Engineer: The target is a PadR family transcriptional regulator from Acetobacter, and the binder is a nanobody, numbered sequentially rather than by an antibody scheme.

Target: MAEPNLVQFRKGVLELCVLALLEHADAYGYEIANRLADAIDMGEGTIYPLMRRMQKEKVVVTYLVESPSGPPRKYYRLTEEGRQNLSRQKAAWTGFTRAVNAVLDAGQDGTS

Starting nanobody: EVQLVESGGGLVQAGGSLRLSCVASGIDISDDVLAWYRQPPGNERDWVATIYGDKGYYADSVKGRFTVSRDNAKNTLYLQMNSLEPEDTATYYCWDQDANIWGQGTLVTVSS

Co-folded model of the target and the binder:
């Protein structure tokens, strides 16, 4: 659903999602964009500026892989700084969501 | 404003040469994957060449005849086209893959 509040939530976690995908395996930009579109409904136009920034900040490195019959693909790999960044963002997200869920769940105790 | 502007197209006889330029403004392309594509009349856009760092990649149809290069001091991408053939007739576009920005194209016509 294209709710205005949902768009803001998605933008707040986009980098975390990219880092988490790359923790599992190196990936190329189209693959990252497709997986984010499928998982959190973010458009491809949002991913390019993010990936370019992450590269400039040295959170990722890049390399090209030749294709047999077309243009080479640009792959992204986490750096050590990127892995540390992911660890910090995961911890922050876990604490934040736990606190939010506790507030949301507190509203239900009065109905038992 | 961020722009890529191609130039250097024109009419040339078969066997001739042209050098295309693509000047970027409003963006530093030094660390980007850059590419040339072409669109023959009445056809879809086809990949021609890609450059990242100092390494060029080429479609089979242009290998040995075309050379992609860059001058980071001038923020410019080049395509040297030698031994031109009538089937090279197309509008040539530059593309900054990392920024996802296209130029407006420059027409190359190769006459027999």
């Amino acid at each position: 659903m294209a709710e205005p509040n949902l768009v803001q939530f998605r933008k707040g976690v986009l980098e975390l999602c990219v880092l988490a995908l790359l923790e599992h395996a190196d990936a190329y930009g189209y693959e990252i964009a497709n997986r984010l579109a499928d998982a959190i409904d973010m458009g491809e136009g949002t991913i390019y500026p993010l990936m370019r920034r992450m590269q400039k900040e040295k959170v990722v490195v890049t390399y090209l892989v030749e294709s047999p019959s077309g243009p080479p693909r640009k792959y992204y790999r986490l750096t050590e700084e990127g892995r540390q960044n992911l660890s910090r963002q995961k911890a922050a997200w876990t604490g934040f969501t736990r606190a939010v869920n506790a507030v949301l769940d507190a509203g239900q105790d009065g109905t038992s | 404003e961020v722009q890529l502007v191609e130039s250097g197209g024109g009419l040339v006889q078969a066997g001739g040469s042209l050098r295309l330029s693509c000047v970027a403004s409003g963006i530093d392309i030094s660390d980007d994957v850059l590419a040339w594509y072409r669109q023959p009349p009445g056809n879809e856009r086809d990949w021609v060449a890609t450059i990242y760092g100092d390494k060029g990649y080429y479609a089979d149809s242009v290998k040995g005849r075309f050379t992609v290069s860059r001058d980071n001091a001038k923020n410019t991408l080049y395509l040297q086209m030698n031994s031109l053939e009538p089937e090279d007739t197309a509008t040539y576009y530059c593309w900054d893959q990392d920024a996802n920005i296209w130029g407006q194209g420059t027409l190359v016509t190769v006459s027999s």

Where is the site?

Analyst: All structures and binding outcomes here are computed, not measured. The site spans the target's helical Y48 and R52, strand residues T62, L64 and K74, and loop residues E66 and G70 to P72. All three of the nanobody's CDR loops take part, along with its framework W47.

Engineer: Claim: the variant with V33→W and N100→W is a better binder than the start. Agree or disagree?

Analyst: Agree, it is predicted to bind better and becomes the incumbent, the design to beat. In CDR1, W33 keeps valine's contact with target K74 and adds L64. In CDR3, W100 extends beyond target Y48 to E44 and G45. The large rings probably cover more surface, though neither can be credited alone.

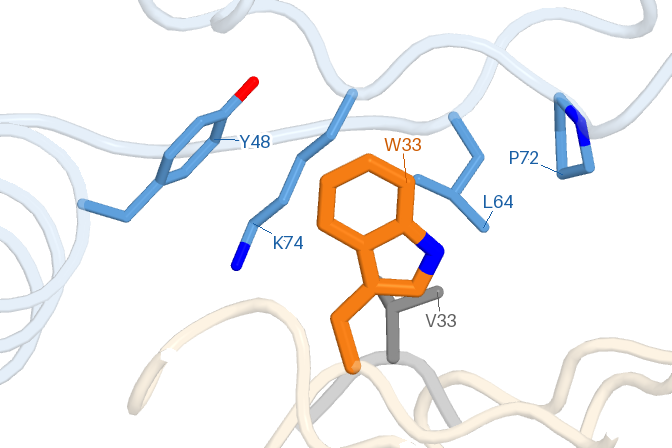
V33→W, with the old side chain gray, the new one orange, and target Y48, L64, P72 and K74 blue. Only one of the repeated predictions is pictured each time, with dashes for its possible hydrogen bonds; a bond that most other predictions lack is treated as absent in the text.

Engineer: Is binding impaired by K55→E with A99→W?

Analyst: No, predicted binding is preserved, and the incumbent stays. Neither residue at CDR2 position 55 makes a lasting contact. In CDR3, W99 rests against target P49 and R52, which alanine only grazes, but binder I27 loses R52, perhaps offsetting the gain.

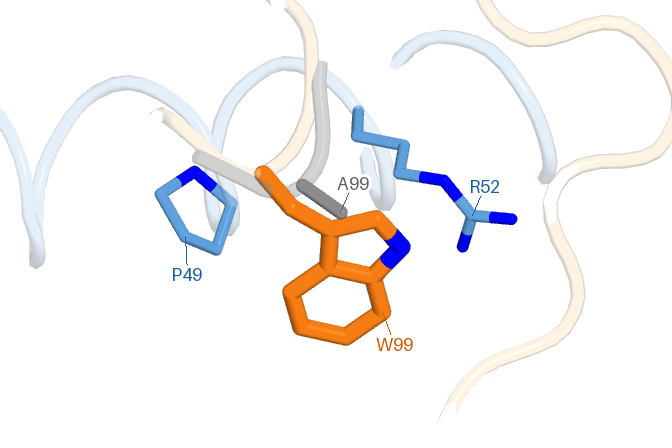
A99→W beside target P49 and R52.

Engineer: Does D98→R weaken or strengthen binding?

Analyst: It greatly weakens predicted binding. In CDR3, D98 lies against target R52 and forms a salt bridge with K74. The variant cannot be placed reliably, but a positive charge beside those two basic residues would plausibly be repelled.

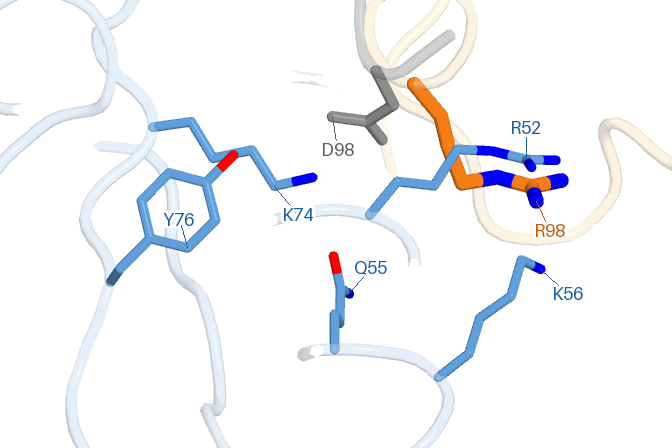
D98→R, overlaid on the earlier pose, near target R52, Q55, K56, K74 and Y76.

Engineer: Would G53→E, Y57→F and A99→W make a stronger or a weaker candidate?

Analyst: Stronger, the predictions suggest, and all three carry forward. In CDR2, position 53 has no persistent contact before or after, while F57 keeps tyrosine's contacts with target L64, E66 and P72, so the hydroxyl looks dispensable. Binder W99 again covers target P49 and R52. Since it brings no clear gain alongside K55→E, the source of this improvement is uncertain.

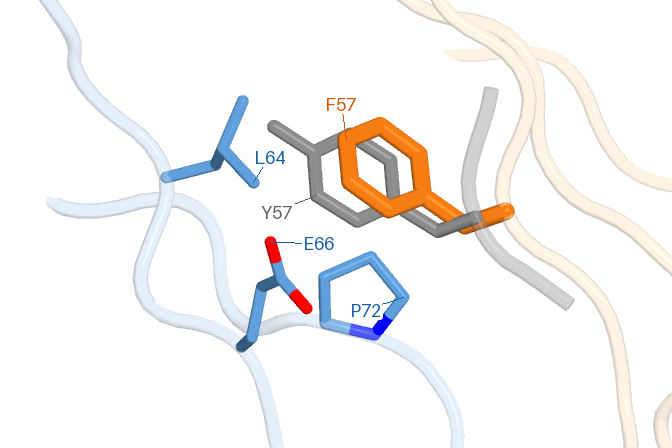
Y57→F beside target L64, E66 and P72.

Engineer: Is G56→L an improvement or a regression over the incumbent?

Analyst: A predicted improvement, making this the new incumbent. Neither glycine nor leucine at this CDR2 position steadily touches the target, and binder D31 loses a salt bridge to target K56. The contacts do not explain the gain.

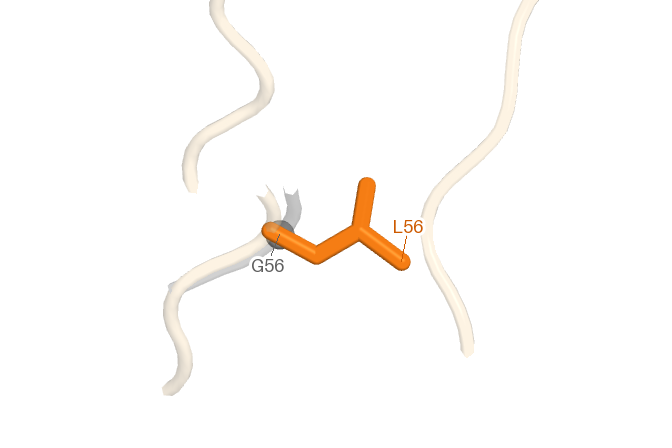
G56→L, with no target residue close enough to draw.

Engineer: Indicate whether F57→R with D98→N raises, lowers or preserves binding.

Analyst: It lowers predicted binding sharply, leaving no dependable pose. The binder gives up both the ring against target L64, E66 and P72 and the charge paired with target K74. Either loss could be responsible.

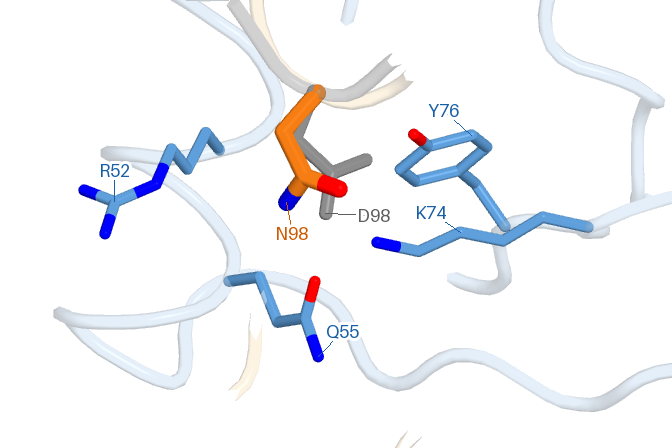
D98→N, overlaid on the earlier pose, near target R52, Q55, K74 and Y76.

Engineer: Claim: D32→N with T50→I beats the incumbent. Agree or disagree?

Analyst: Disagree; it is predicted to bind worse. In CDR1, D32's salt bridge to target R52 becomes a hydrogen bond from neutral asparagine, probably a weaker attraction. In CDR2, I50 touches target P71 where threonine touches P72, and binder F57 loses target E66. Both substitutions may contribute.

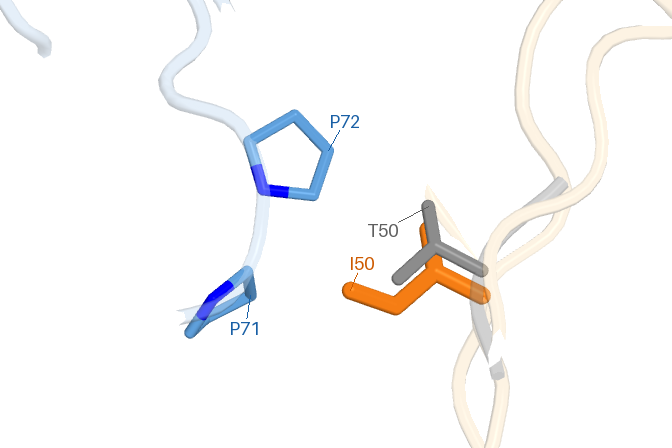
T50→I beside target P71 and P72.

Engineer: Is binding impaired by D28→F, K55→I and F57→L?

Analyst: Yes, severely in the prediction, with no trustworthy pose. In the incumbent, CDR1's D28 makes a backbone hydrogen bond with target R52, K55 only brushes target L64, and F57 lies on target L64, E66 and P72. Leucine may fill that patch less well than a ring, but its effect is not isolated.

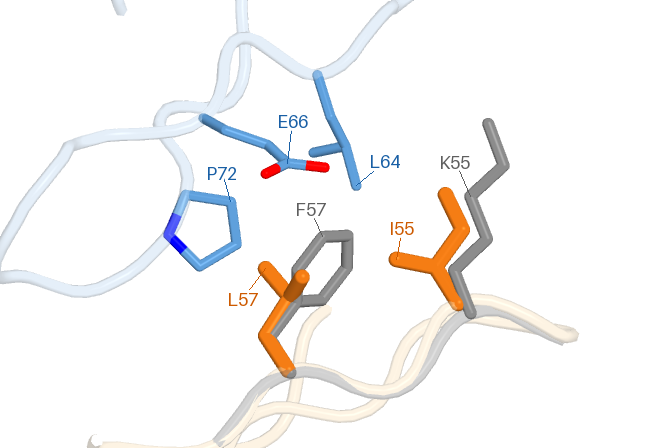
F57→L and K55→I, overlaid on the earlier pose, near target L64, E66 and P72.

Engineer: Does S30→Y weaken or strengthen binding?

Analyst: Neither; computed binding is steady, so serine stays. In CDR1, S30 hardly reaches target R52 and K56. The tyrosine variant gains a backbone hydrogen bond to that lysine, plus a salt bridge from binder D28 to target R52. Extra contacts need not mean a better design.

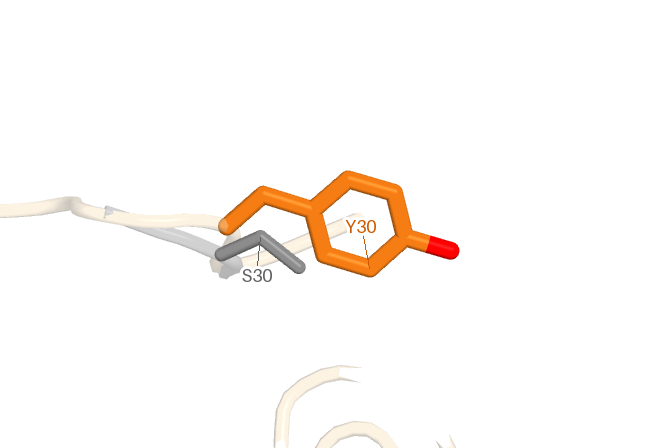
S30→Y, with no target residue near enough to show.

Engineer: Would D32→G, Y52→W and D98→K make a stronger or a weaker candidate?

Analyst: Much weaker by prediction, and its placement is uncertain. The acids paired with target R52 and K74 both disappear, one becoming positive. In CDR2, the incumbent's Y52 hydrogen-bonds to target Q55 and T62 and presses against L64 and K74; tryptophan is bulkier and lacks its hydroxyl. Any of these could hurt.

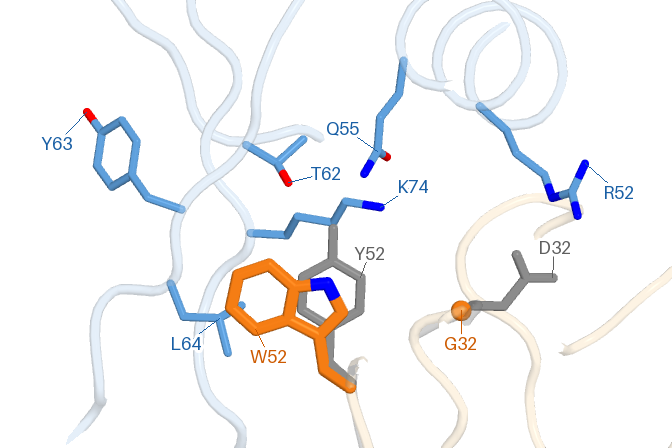
Y52→W and D32→G, overlaid on the earlier pose, near target R52, Q55, T62, L64 and K74.

Engineer: Is the variant with D31→Y, T50→F and D98→S an improvement or a regression?

Analyst: A large predicted regression. Binder S98 still touches target R52 but has no salt bridge to K74, a likely cost. Binder F50 moves from target P72 to P71, as isoleucine does, while CDR1's Y31 loses aspartate's faint contact with target K56.

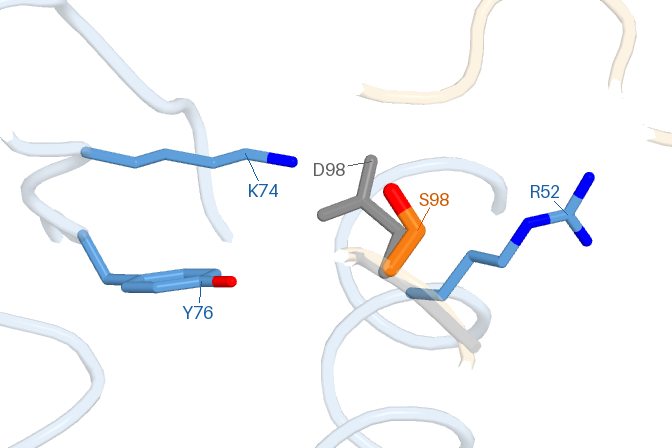
D98→S beside target R52, K74 and Y76.

Engineer: Does S30→R raise, lower or preserve binding?

Analyst: It preserves predicted binding and is not adopted. Arginine, like serine, only skims target R52 and K56. Together with the tyrosine result, this suggests a tolerant position at the interface's edge.

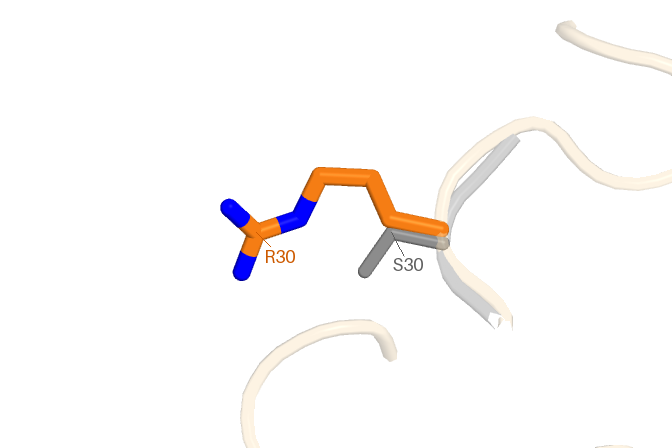
S30→R, with no target residue within drawing range.

Engineer: Claim: T50→K, D98→S and W99→F give a better binder. Agree or disagree?

Analyst: Disagree; it is expected to bind far worse, and no reliable pose emerges. Lysine brings a charge to the position facing target P72, serine cannot form a salt bridge with target K74, and phenylalanine offers target P49 and R52 a smaller ring. Their shares cannot be separated.

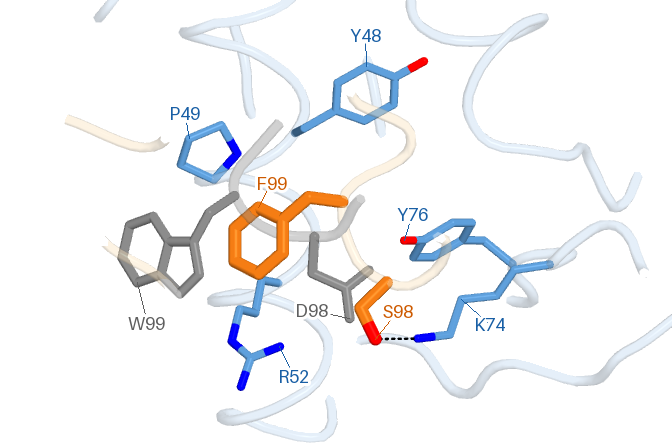
D98→S and W99→F with target Y48, P49, R52, K74 and Y76.

Engineer: Is binding impaired by E53→Q?

Analyst: No, modelled binding is preserved, and the incumbent keeps E53. Both side chains scarcely meet target Q55, so the negative charge here appears unimportant.

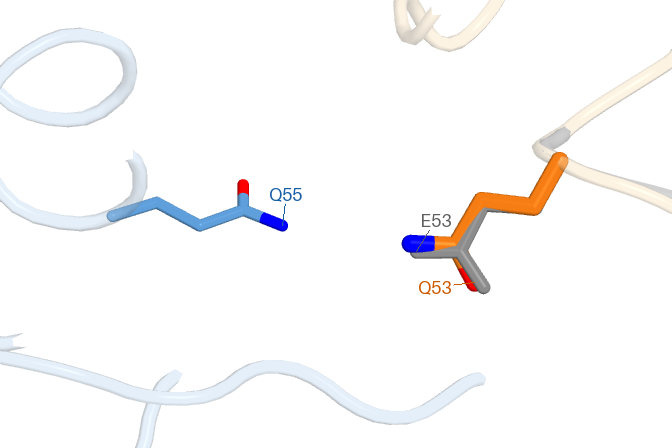
E53→Q near target Q55.

Engineer: Does T50→R with D98→N weaken or strengthen binding?

Analyst: It weakens predicted binding drastically, with no credible placement. Asparagine keeps roughly aspartate's shape but lacks the charge that attracts target K74. Arginine may also be too long for threonine's place against target P72, so the lost acid is not the only suspect.

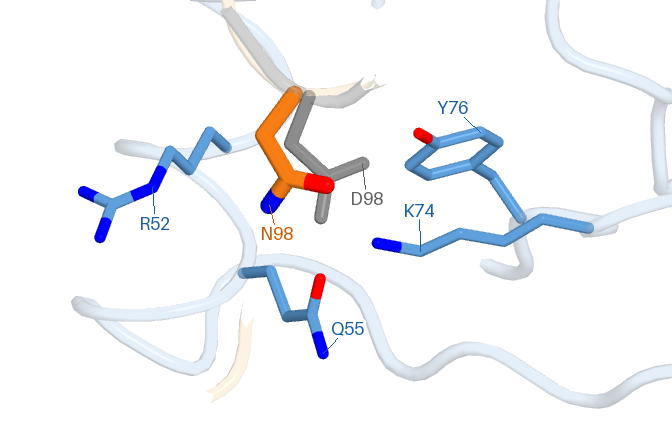
D98→N, superimposed on the earlier pose, with target R52, Q55, K74 and Y76.

Engineer: Would D31→Y, D32→Y and W100→N make a stronger or a weaker candidate?

Analyst: Far weaker, the predictions suggest, and the pose shifts. Binder Y31 now meets target R52, while binder Y32 lies on target Y48, with the salt bridge to R52 gone. Binder N100 touches the target's Y30 in place of tryptophan's E44, G45 and Y48 patch. Losing a charge pair and a broad ring together may let the nanobody slide.

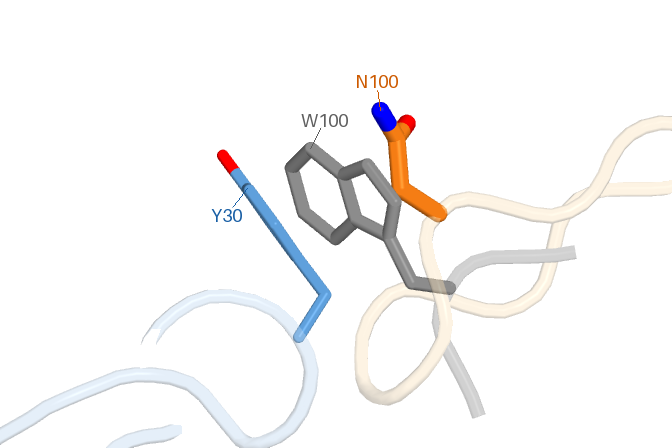
W100→N near target Y30, with the old binder overlaid on the new pose.

Engineer: Is the variant with D31→E, W33→M and D98→Y an improvement or a regression?

Analyst: A steep computed regression. Binder E31 gains a salt bridge to target K56, and Y98 hydrogen-bonds to target Q55 and K74, but the salt bridge to K74 is lost. Binder M33 touches target L64, P72 and K74, without the incumbent tryptophan's P71 contact or hydrogen bond to the P72 backbone. Binder Y52 also loses its bond to target T62. The new interactions apparently cannot replace the old.

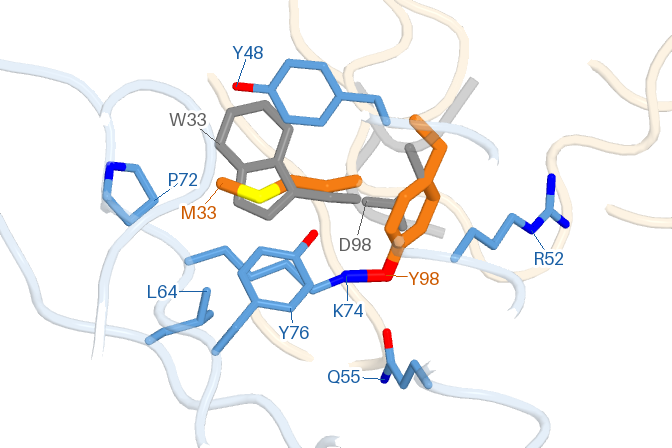
D98→Y and W33→M among target R52, Q55, L64, P72 and K74.

Engineer: Indicate whether D32→T raises, lowers or preserves binding.

Analyst: It lowers predicted binding. Threonine still touches target R52 but loses the salt bridge, and binder D28's backbone hydrogen bond to that arginine goes too. Binder D31 picks up salt bridges to target R52 and K56 without making up the difference, suggesting that the acid's exact location matters.

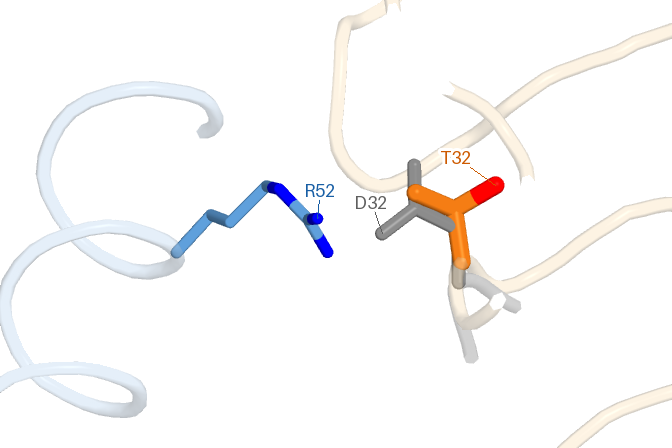
D32→T beside target R52.

Engineer: Claim: D28→S, S30→G and Y52→H improve on the incumbent. Agree or disagree?

Analyst: Disagree; predicted binding is far worse. Binder S28 only grazes target R52, without the backbone hydrogen bond, and G30 loses already marginal contacts. Binder H52 holds none of tyrosine's contacts with target Q55, T62, L64 and K74. The shorter ring is a plausible cause, though not an isolated one.

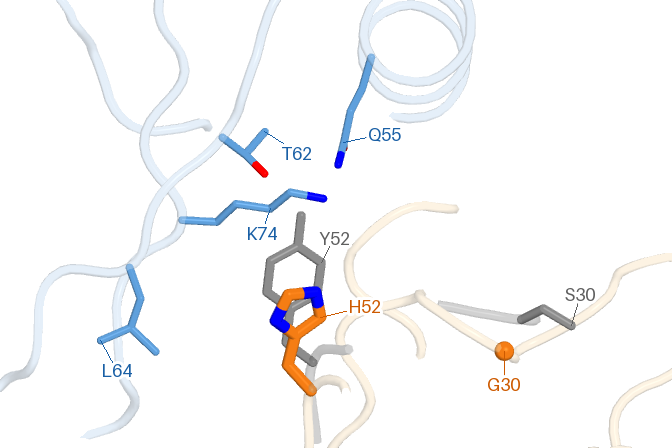
Y52→H and S30→G with target Q55, T62, L64 and K74.

Engineer: Which design is best overall?

Analyst: The incumbent carrying V33→W, G53→E, G56→L, Y57→F, A99→W and N100→W. It is predicted to bind far better than the start, with a confidently modelled interface.

Its sequence: EVQLVESGGGLVQAGGSLRLSCVASGIDISDDWLAWYRQPPGNERDWVATIYEDKLFYADSVKGRFTVSRDNAKNTLYLQMNSLEPEDTATYYCWDQDWWIWGQGTLVTVSS

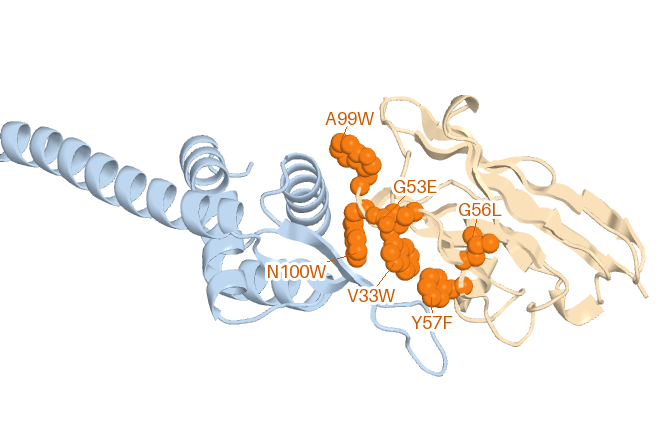
The final complex, with the target pale blue, the binder pale orange, and side chains that differ from the start as orange spheres.

Engineer: What does this target want from a binder?

Analyst: The predictions favor aspartates at binder positions 32 and 98, paired with target R52 and K74, supported by binder D28's backbone hydrogen bond to target R52.

Around those charges they favor aromatic side chains. Binder W33, W47 and F57 cover the target's proline-containing loop and nearby strands, binder Y52 adds hydrogen bonds to target Q55 and T62, and binder W99 and W100 lie along the helical surface. Leucine is favored over glycine at binder position 56 for unclear reasons, while positions 30 and 53 tolerate some change.

They argue against removing either key acid. Every variant lacking binder D98 fares far worse, although only arginine is tried there alone. Bulkier replacements for binder T50, and smaller ones for the interface rings, also look best avoided, apart from Y57→F, though that evidence comes entirely from combined substitutions.